Editing a nanobody against a Clostridia LytTR protein

The target is an HTH LytTR-type domain-containing protein from Clostridia.

Target sequence: MNEEKYIPIICGKETAKVRVSDVVMVMKDKRKLRIVTDEKEYDFYERMEHVEPLLDSRFFCCLKGCYINLEKVISMTDQTIYFDNGFTFGLGRQNFIKTRQRYKLYLKKTAIR

Starting nanobody, numbered sequentially rather than by an antibody scheme: EVQLVESGGGLVQPGGSLRLSCAASGFTSFDYIMSWVRQAPGKGLEWVATIDGQSRYTDYVDSVKGRFTISRDNAKKSLYLQMNSLRAEDTAVYYCAKLYYRDGELAISYRGQGTLVTVSS

Modelled complex:
Amino acid sequence: MNEEKYIPIICGKETAKVRVSDVVMVMKDKRKLRIVTDEKEYDFYERMEHVEPLLDSRFFCCLKGCYINLEKVISMTDQTIYFDNGFTFGLGRQNFIKTRQRYKLYLKKTAIR
Amino acid sequence: EVQLVESGGGLVQPGGSLRLSCAASGFTSFDYIMSWVRQAPGKGLEWVATIDGQSRYTDYVDSVKGRFTISRDNAKKSLYLQMNSLRAEDTAVYYCAKLYYRDGELAISYRGQGTLVTVSS
Repeated sequence: MNEEKYIPIICGKETAKVRVSDVVMVMKDKRKLRIVTDEKEYDFYERMEHVEPLLDSRFFCCLKGCYINLEKVISMTDQTIYFDNGFTFGLGRQNFIKTRQRYKLYLKKTAIR
Repeated sequence: EVQLVESGGGLVQPGGSLRLSCAASGFTSFDYIMSWVRQAPGKGLEWVATIDGQSRYTDYVDSVKGRFTISRDNAKKSLYLQMNSLRAEDTAVYYCAKLYYRDGELAISYRGQGTLVTVSS
């Protein structure tokens, strides 16, 4: 039985929740967090330290202040990550190599279905 | 809400050039796979060109290779199609499209209303 987790979004006049499984990327942007999901993006005041405990083993810190959901990755090539919602994200060489190694491990684990 | 608005179409003679623009709104960052697609009178949609969010990969339908160039400016949230050496068969409504993956294949999430390009003597 799977337990669903949510990231609460509390910003001024808006209160919402985002299913963790729908998240593509969580990125720190100064004093705000940017959360990219399949359908929309959220940009709100929050600390990464409050969100990190909600992220599970599908997420990987691909560079400082940025977590990606490996389940949402379609491919990685030419220092670019391609996600299933069409989002793309560029990494420096070192971070790309590390992230691709982690993605390969993720793929090996999920290949046994 | 995502909105895509194309412009730059018009009437041009064979061999002429046009530059199409697409202005996007509703994105926090404009790092999505984007395409131009076109629809000739009485025909279905035809894929023309694709560019990734980092401008590291582009691809074109064979009939436009060497004549058309897709480009983008993510700071302006804009997509472009430079069309050179235009031919009568390039006559179509051209659409800017945001793509996503469905069952391992690219599909259209959103497209604009289109801009008409007519290539005629």

All structures and effects on binding here are computed predictions, presumably reasonable guesses but not measurements.

How does the R56T mutant bind compared with its parent, the starting nanobody? It is predicted to bind far more weakly. In CDR2, R56 hydrogen-bonds to the backbone of target D78, and with threonine the nanobody has no reliable placement. The shorter side chain probably cannot span that gap. R56 stays.

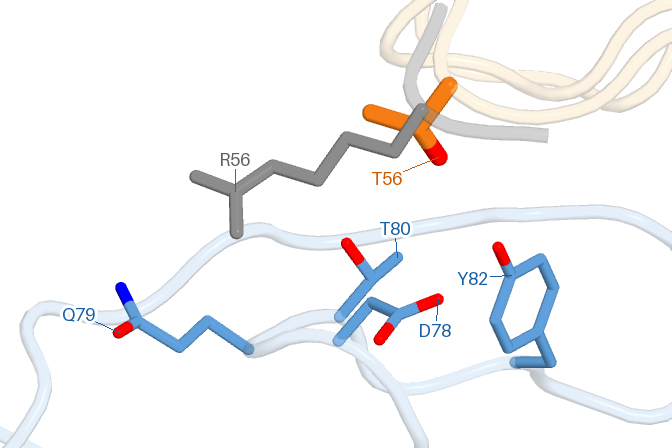
R56T near target D78 and Y82, with the old side chain gray, the new one orange and target residues blue. In every panel, a dashed line is a polar contact in that particular model; the description keeps to bonds found in a majority of the models.

What is the binding outcome of D31N? A predicted improvement. This CDR1 position keeps its packing against target F87 and its backbone hydrogen bonds with T88. Nearby, binder S29 replaces T28 in a hydrogen bond to target E41, and binder Q54 gains one to the target's T88 backbone. Removing a negative charge may suit this acidic surface. The mutant becomes the parent.

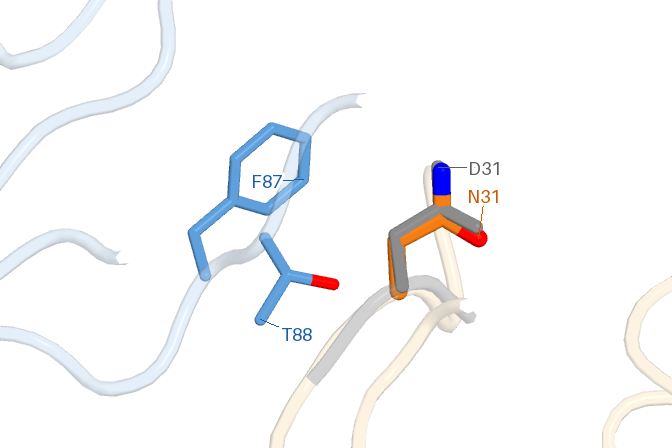
D31N beside target F87 and T88.

Is the mutant with N31Y and I33T predicted to bind more strongly? No, it appears far weaker, and both edits are dropped. In the parent, these CDR1 residues pair backbone to backbone with target T88 and G86, respectively. The mutant finds no convincing fit. Tyrosine's bulk or threonine's polarity could disturb the pairing, but their effects cannot be separated.

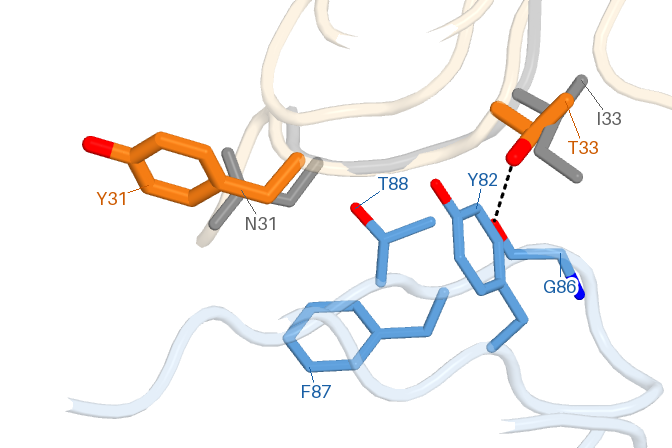
N31Y and I33T near target Y82, G86, F87 and T88.

How does the mutant with G53Q and Y101S compare with the parent? Its predicted binding is far weaker, with no dependable bound arrangement. The backbone of binder G53 had hydrogen-bonded to target T88, while Y101 in CDR3 lay against target I74 and D84. Crowding at the first site, loss of the ring at the second, or both may be responsible. Neither edit is kept.

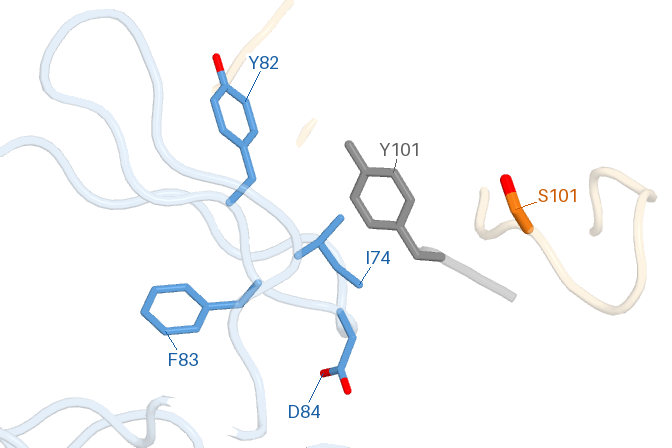
Y101S, laid onto the parent's pose, near target I74, Y82, F83 and D84.

What does Q54G do to binding? No meaningful shift is predicted, and the parent is retained. Q54 in CDR2 hydrogen-bonds to both the backbone and side chain of target T88, whereas glycine only grazes that residue. Those bonds seem to add little, perhaps because water can satisfy the same groups.

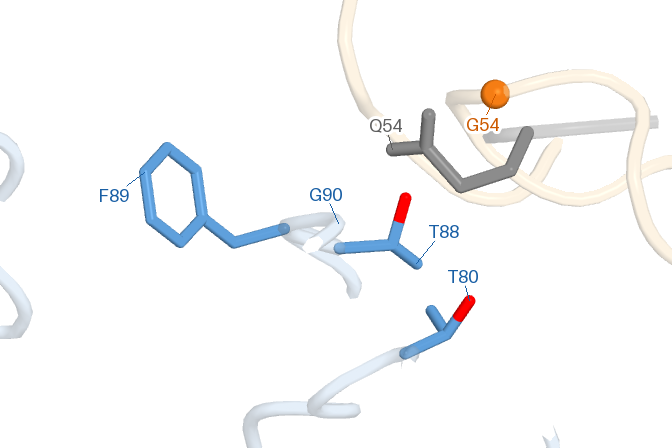
Q54G near target T80, T88, F89 and G90.

Is Q54H predicted to bind more strongly? No, it appears to bind more weakly, so glutamine stays. Histidine hydrogen-bonds to the target backbone at T88 and G90 and rests against T88 and F89. It loses the bond to the T88 side chain, but glycine does so without penalty, so the contacts do not explain the decline.

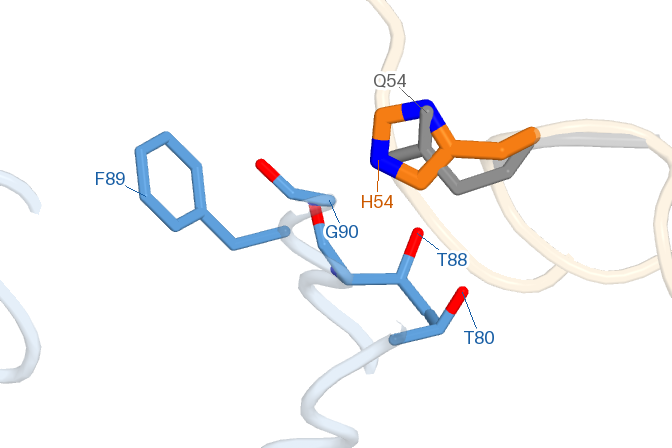
Q54H near target T80, T88, F89 and G90.

How does Y32S bind relative to the parent? Far more weakly in the prediction, and it is discarded. Y32 in CDR1 hydrogen-bonds to target E41 while lying against G86 and F87. With serine, no trustworthy complex emerges. Serine still offers a hydroxyl, but probably lacks the reach and packing surface to do both jobs.

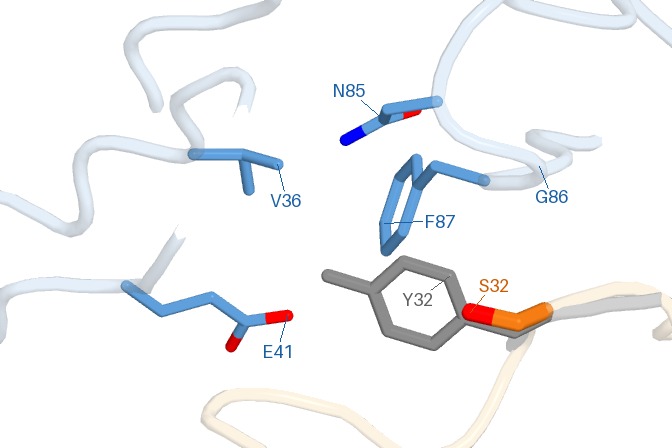
Y32S, laid onto the parent's pose, near target E41, G86 and F87.

What is the outcome of Y100K? An improvement in predicted binding, and the edit is carried forward. Both side chains at this CDR3 position sit against target N85, so the contacts show no clear cause. Lysine's positive charge may complement the neighboring target D84, though no direct bond appears.

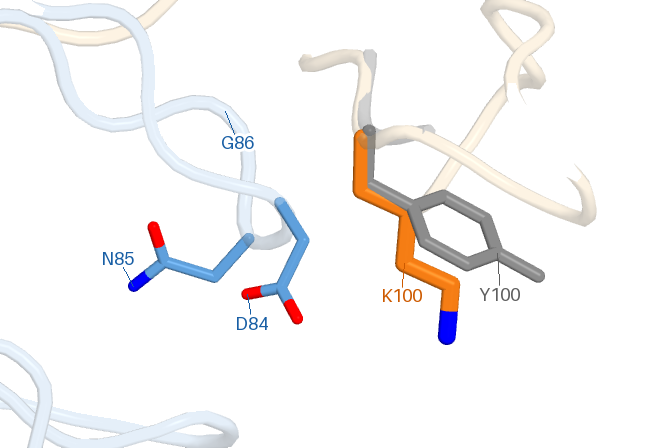
Y100K beside target D84, N85 and G86.

Is D103G expected to strengthen binding? No, it appears comparable, and the parent is unchanged. Neither aspartate nor glycine at this CDR3 position makes lasting contact with the target, which may be why removing the side chain matters so little.

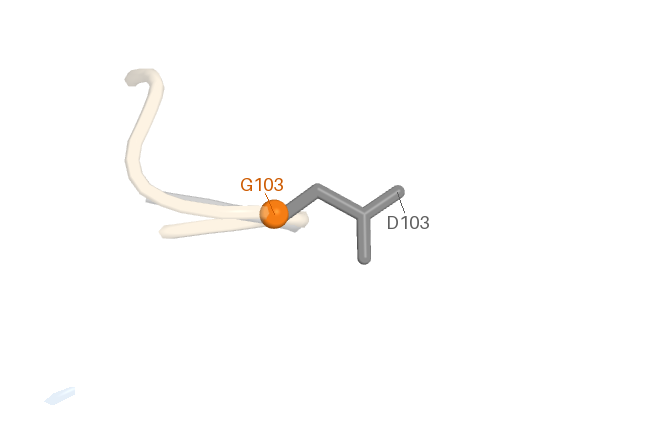
D103G, with no target residue close enough to draw.

How does the mutant with L99F and Y101F bind compared with the parent? It is predicted to bind far more weakly and is set aside. The CDR3 contacts do not show why: position 99 still brushes target N85 and G86, and position 101 still meets target I74 and D84 with its backbone bond intact. Added bulk at 99 or the missing hydroxyl at 101 could be costly.

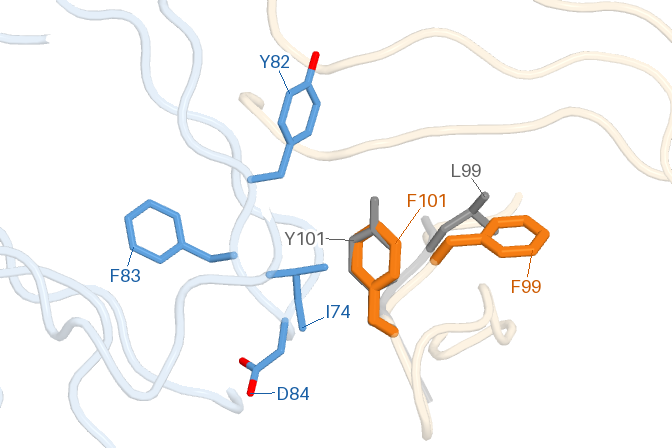
Y101F and L99F, with target I74, Y82, F83 and D84.

What happens to binding with G53N? A large predicted reduction, so glycine stays. The parent's CDR2 backbone comes close enough here to hydrogen-bond to target T88, while the mutant has no well-defined binding position. The loop may need glycine's small size or unusual backbone angles, which would also fit the earlier mutant containing G53Q.

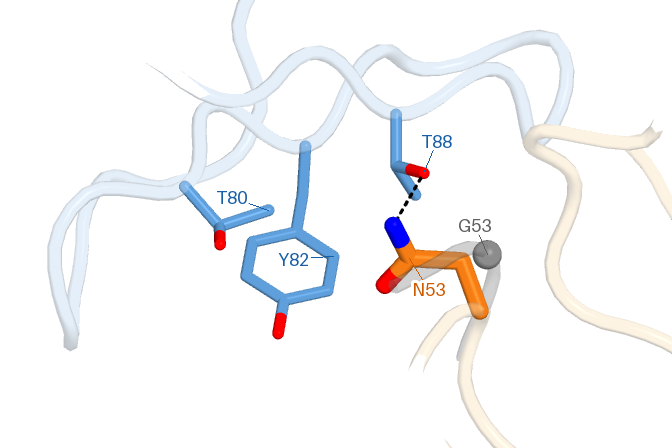
G53N near target T80, Y82 and T88.

Is I33V predicted to bind more tightly? No, it appears weaker and is not kept. Valine preserves the backbone bond with target G86 but loses isoleucine's packing against G86 and T88. Binder T28 also loses its contact with target R34 and its backbone bond to E41. Isoleucine's extra carbon may help seat the whole of CDR1.

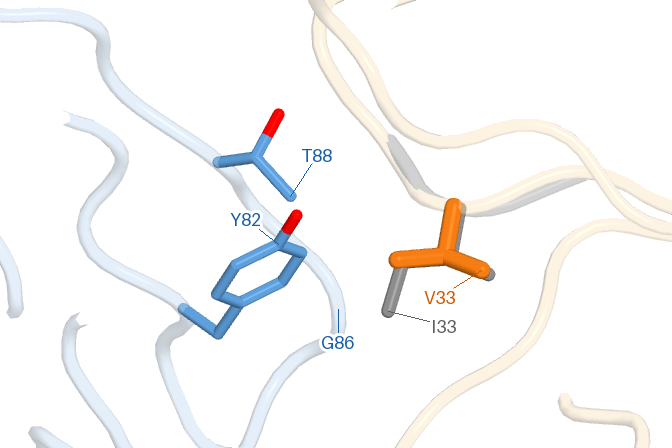
I33V beside target Y82, G86 and T88.

How does L99T compare with the parent? Its computed binding is weaker, so leucine remains. Either residue only skims target N85 and G86, but hydrogen bonds disappear between binder T28 and target E41, and between binder K98 and the target's N85 backbone. Leucine may support the loops' shape, a reading also compatible with the mutant containing L99F.

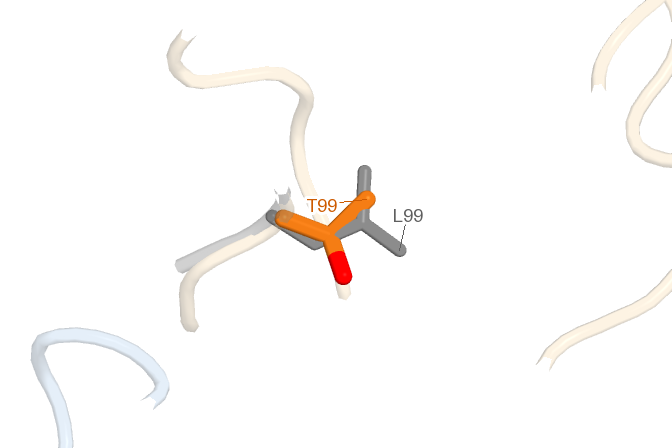
L99T, with no target residue close enough to draw.

What is the binding outcome of T28E with Y101R? A large predicted reduction, with no credible placement on the target, and neither edit is retained. In CDR1, T28 lies against target R34, E41 and D43, where the two acids could repel glutamate. Arginine may also be a poor substitute for the ring against target I74. Either edit could be to blame.

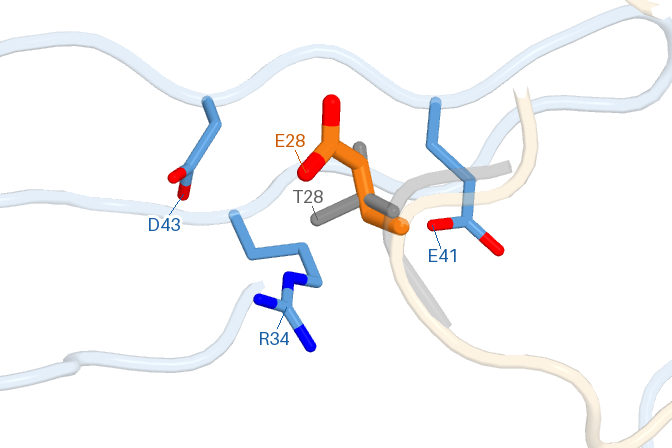
T28E near target R34, E41 and D43.

Is T28I predicted to bind more strongly? Yes, it appears to, and it becomes the parent. Isoleucine gives up the backbone hydrogen bond to target E41, but keeps the packing against R34, E41 and D43 and extends it to Y42. A larger nonpolar side chain probably covers the carbon-rich parts of these strand residues better.

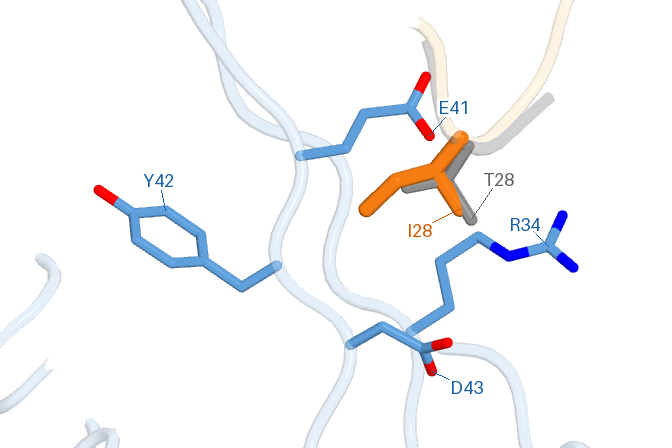
T28I beside target R34, E41, Y42 and D43.

How does the mutant with T58I and E105R bind relative to the parent? It is predicted to bind more tightly, and both edits are adopted. Neither position 58 in CDR2 nor 105 in CDR3 touches the target consistently, before or after. An indirect effect on loop shape or overall charge is possible, but neither edit can be credited alone.

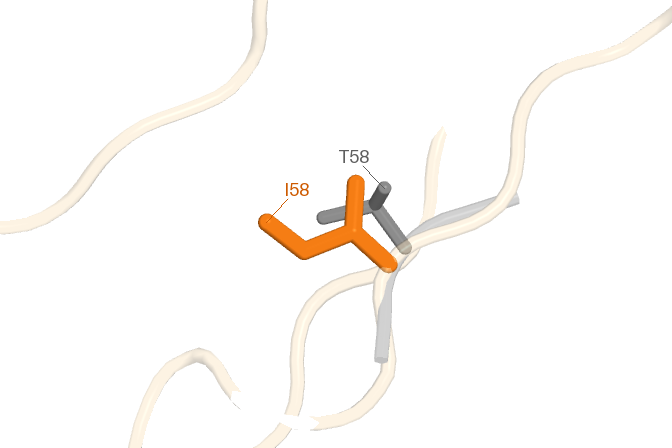
T58I, with no target residue close enough to draw.

What does Y32N do to binding? It brings a large predicted reduction, and tyrosine stays. Asparagine still touches target G86 and gains a hydrogen bond to the N85 backbone, but loses E41 and F87. Binder I33 also loses its packing against target G86. As with serine, a small polar residue seems unable to bridge the two target strands.

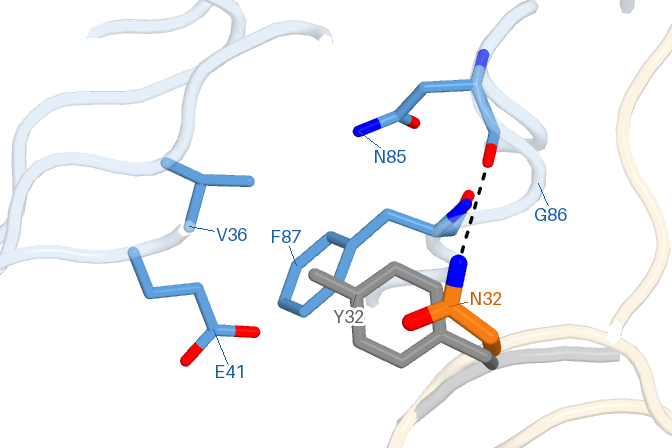
Y32N near target E41, N85, G86 and F87.

The best design overall carries T28I, D31N, T58I, Y100K and E105R. It is predicted to bind far better than the starting nanobody, with a confidently modelled interface.

Final sequence: EVQLVESGGGLVQPGGSLRLSCAASGFISFNYIMSWVRQAPGKGLEWVATIDGQSRYIDYVDSVKGRFTISRDNAKKSLYLQMNSLRAEDTAVYYCAKLKYRDGRLAISYRGQGTLVTVSS

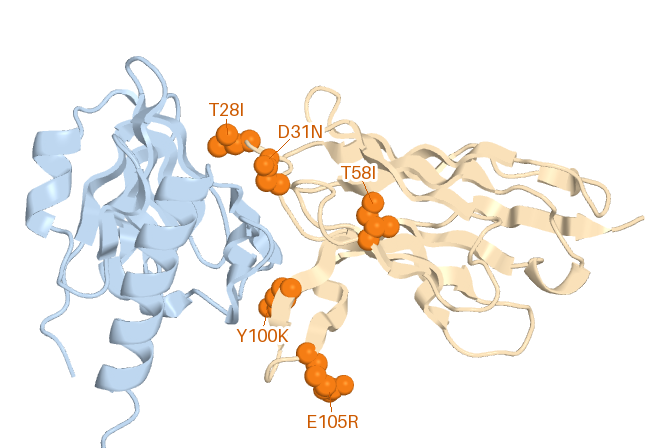
The final complex, with the target pale blue, the binder pale orange and side chains that differ from the start as orange spheres.

What does this target want from a binder? The predictions favor backbone pairing along the target's D84 to T88 stretch, supplied by binder positions 31, 33 and 101. In CDR1, they favor nonpolar isoleucine at 28, neutral asparagine at 31, tyrosine at 32 to bridge target E41 and F87, and isoleucine over valine at 33. In CDR2, they favor glycine at 53 and a long arginine at 56 reaching target D78. Binder D52 bonds to target Y82 but is untested, and position 54 accepts glutamine or glycine. In CDR3, they favor leucine at 99 and lysine at 100. Tyrosine at 101 looks worth keeping, though it is only ever changed alongside another residue, and binder I58 and R105 are supported only as a pair.

The predictions argue against small polar replacements at 32 and 56, added side chains at 53, histidine at 54 and threonine at 99. Glutamate at 28, near the target's acids, is also suspect, on the weaker evidence of a double mutant.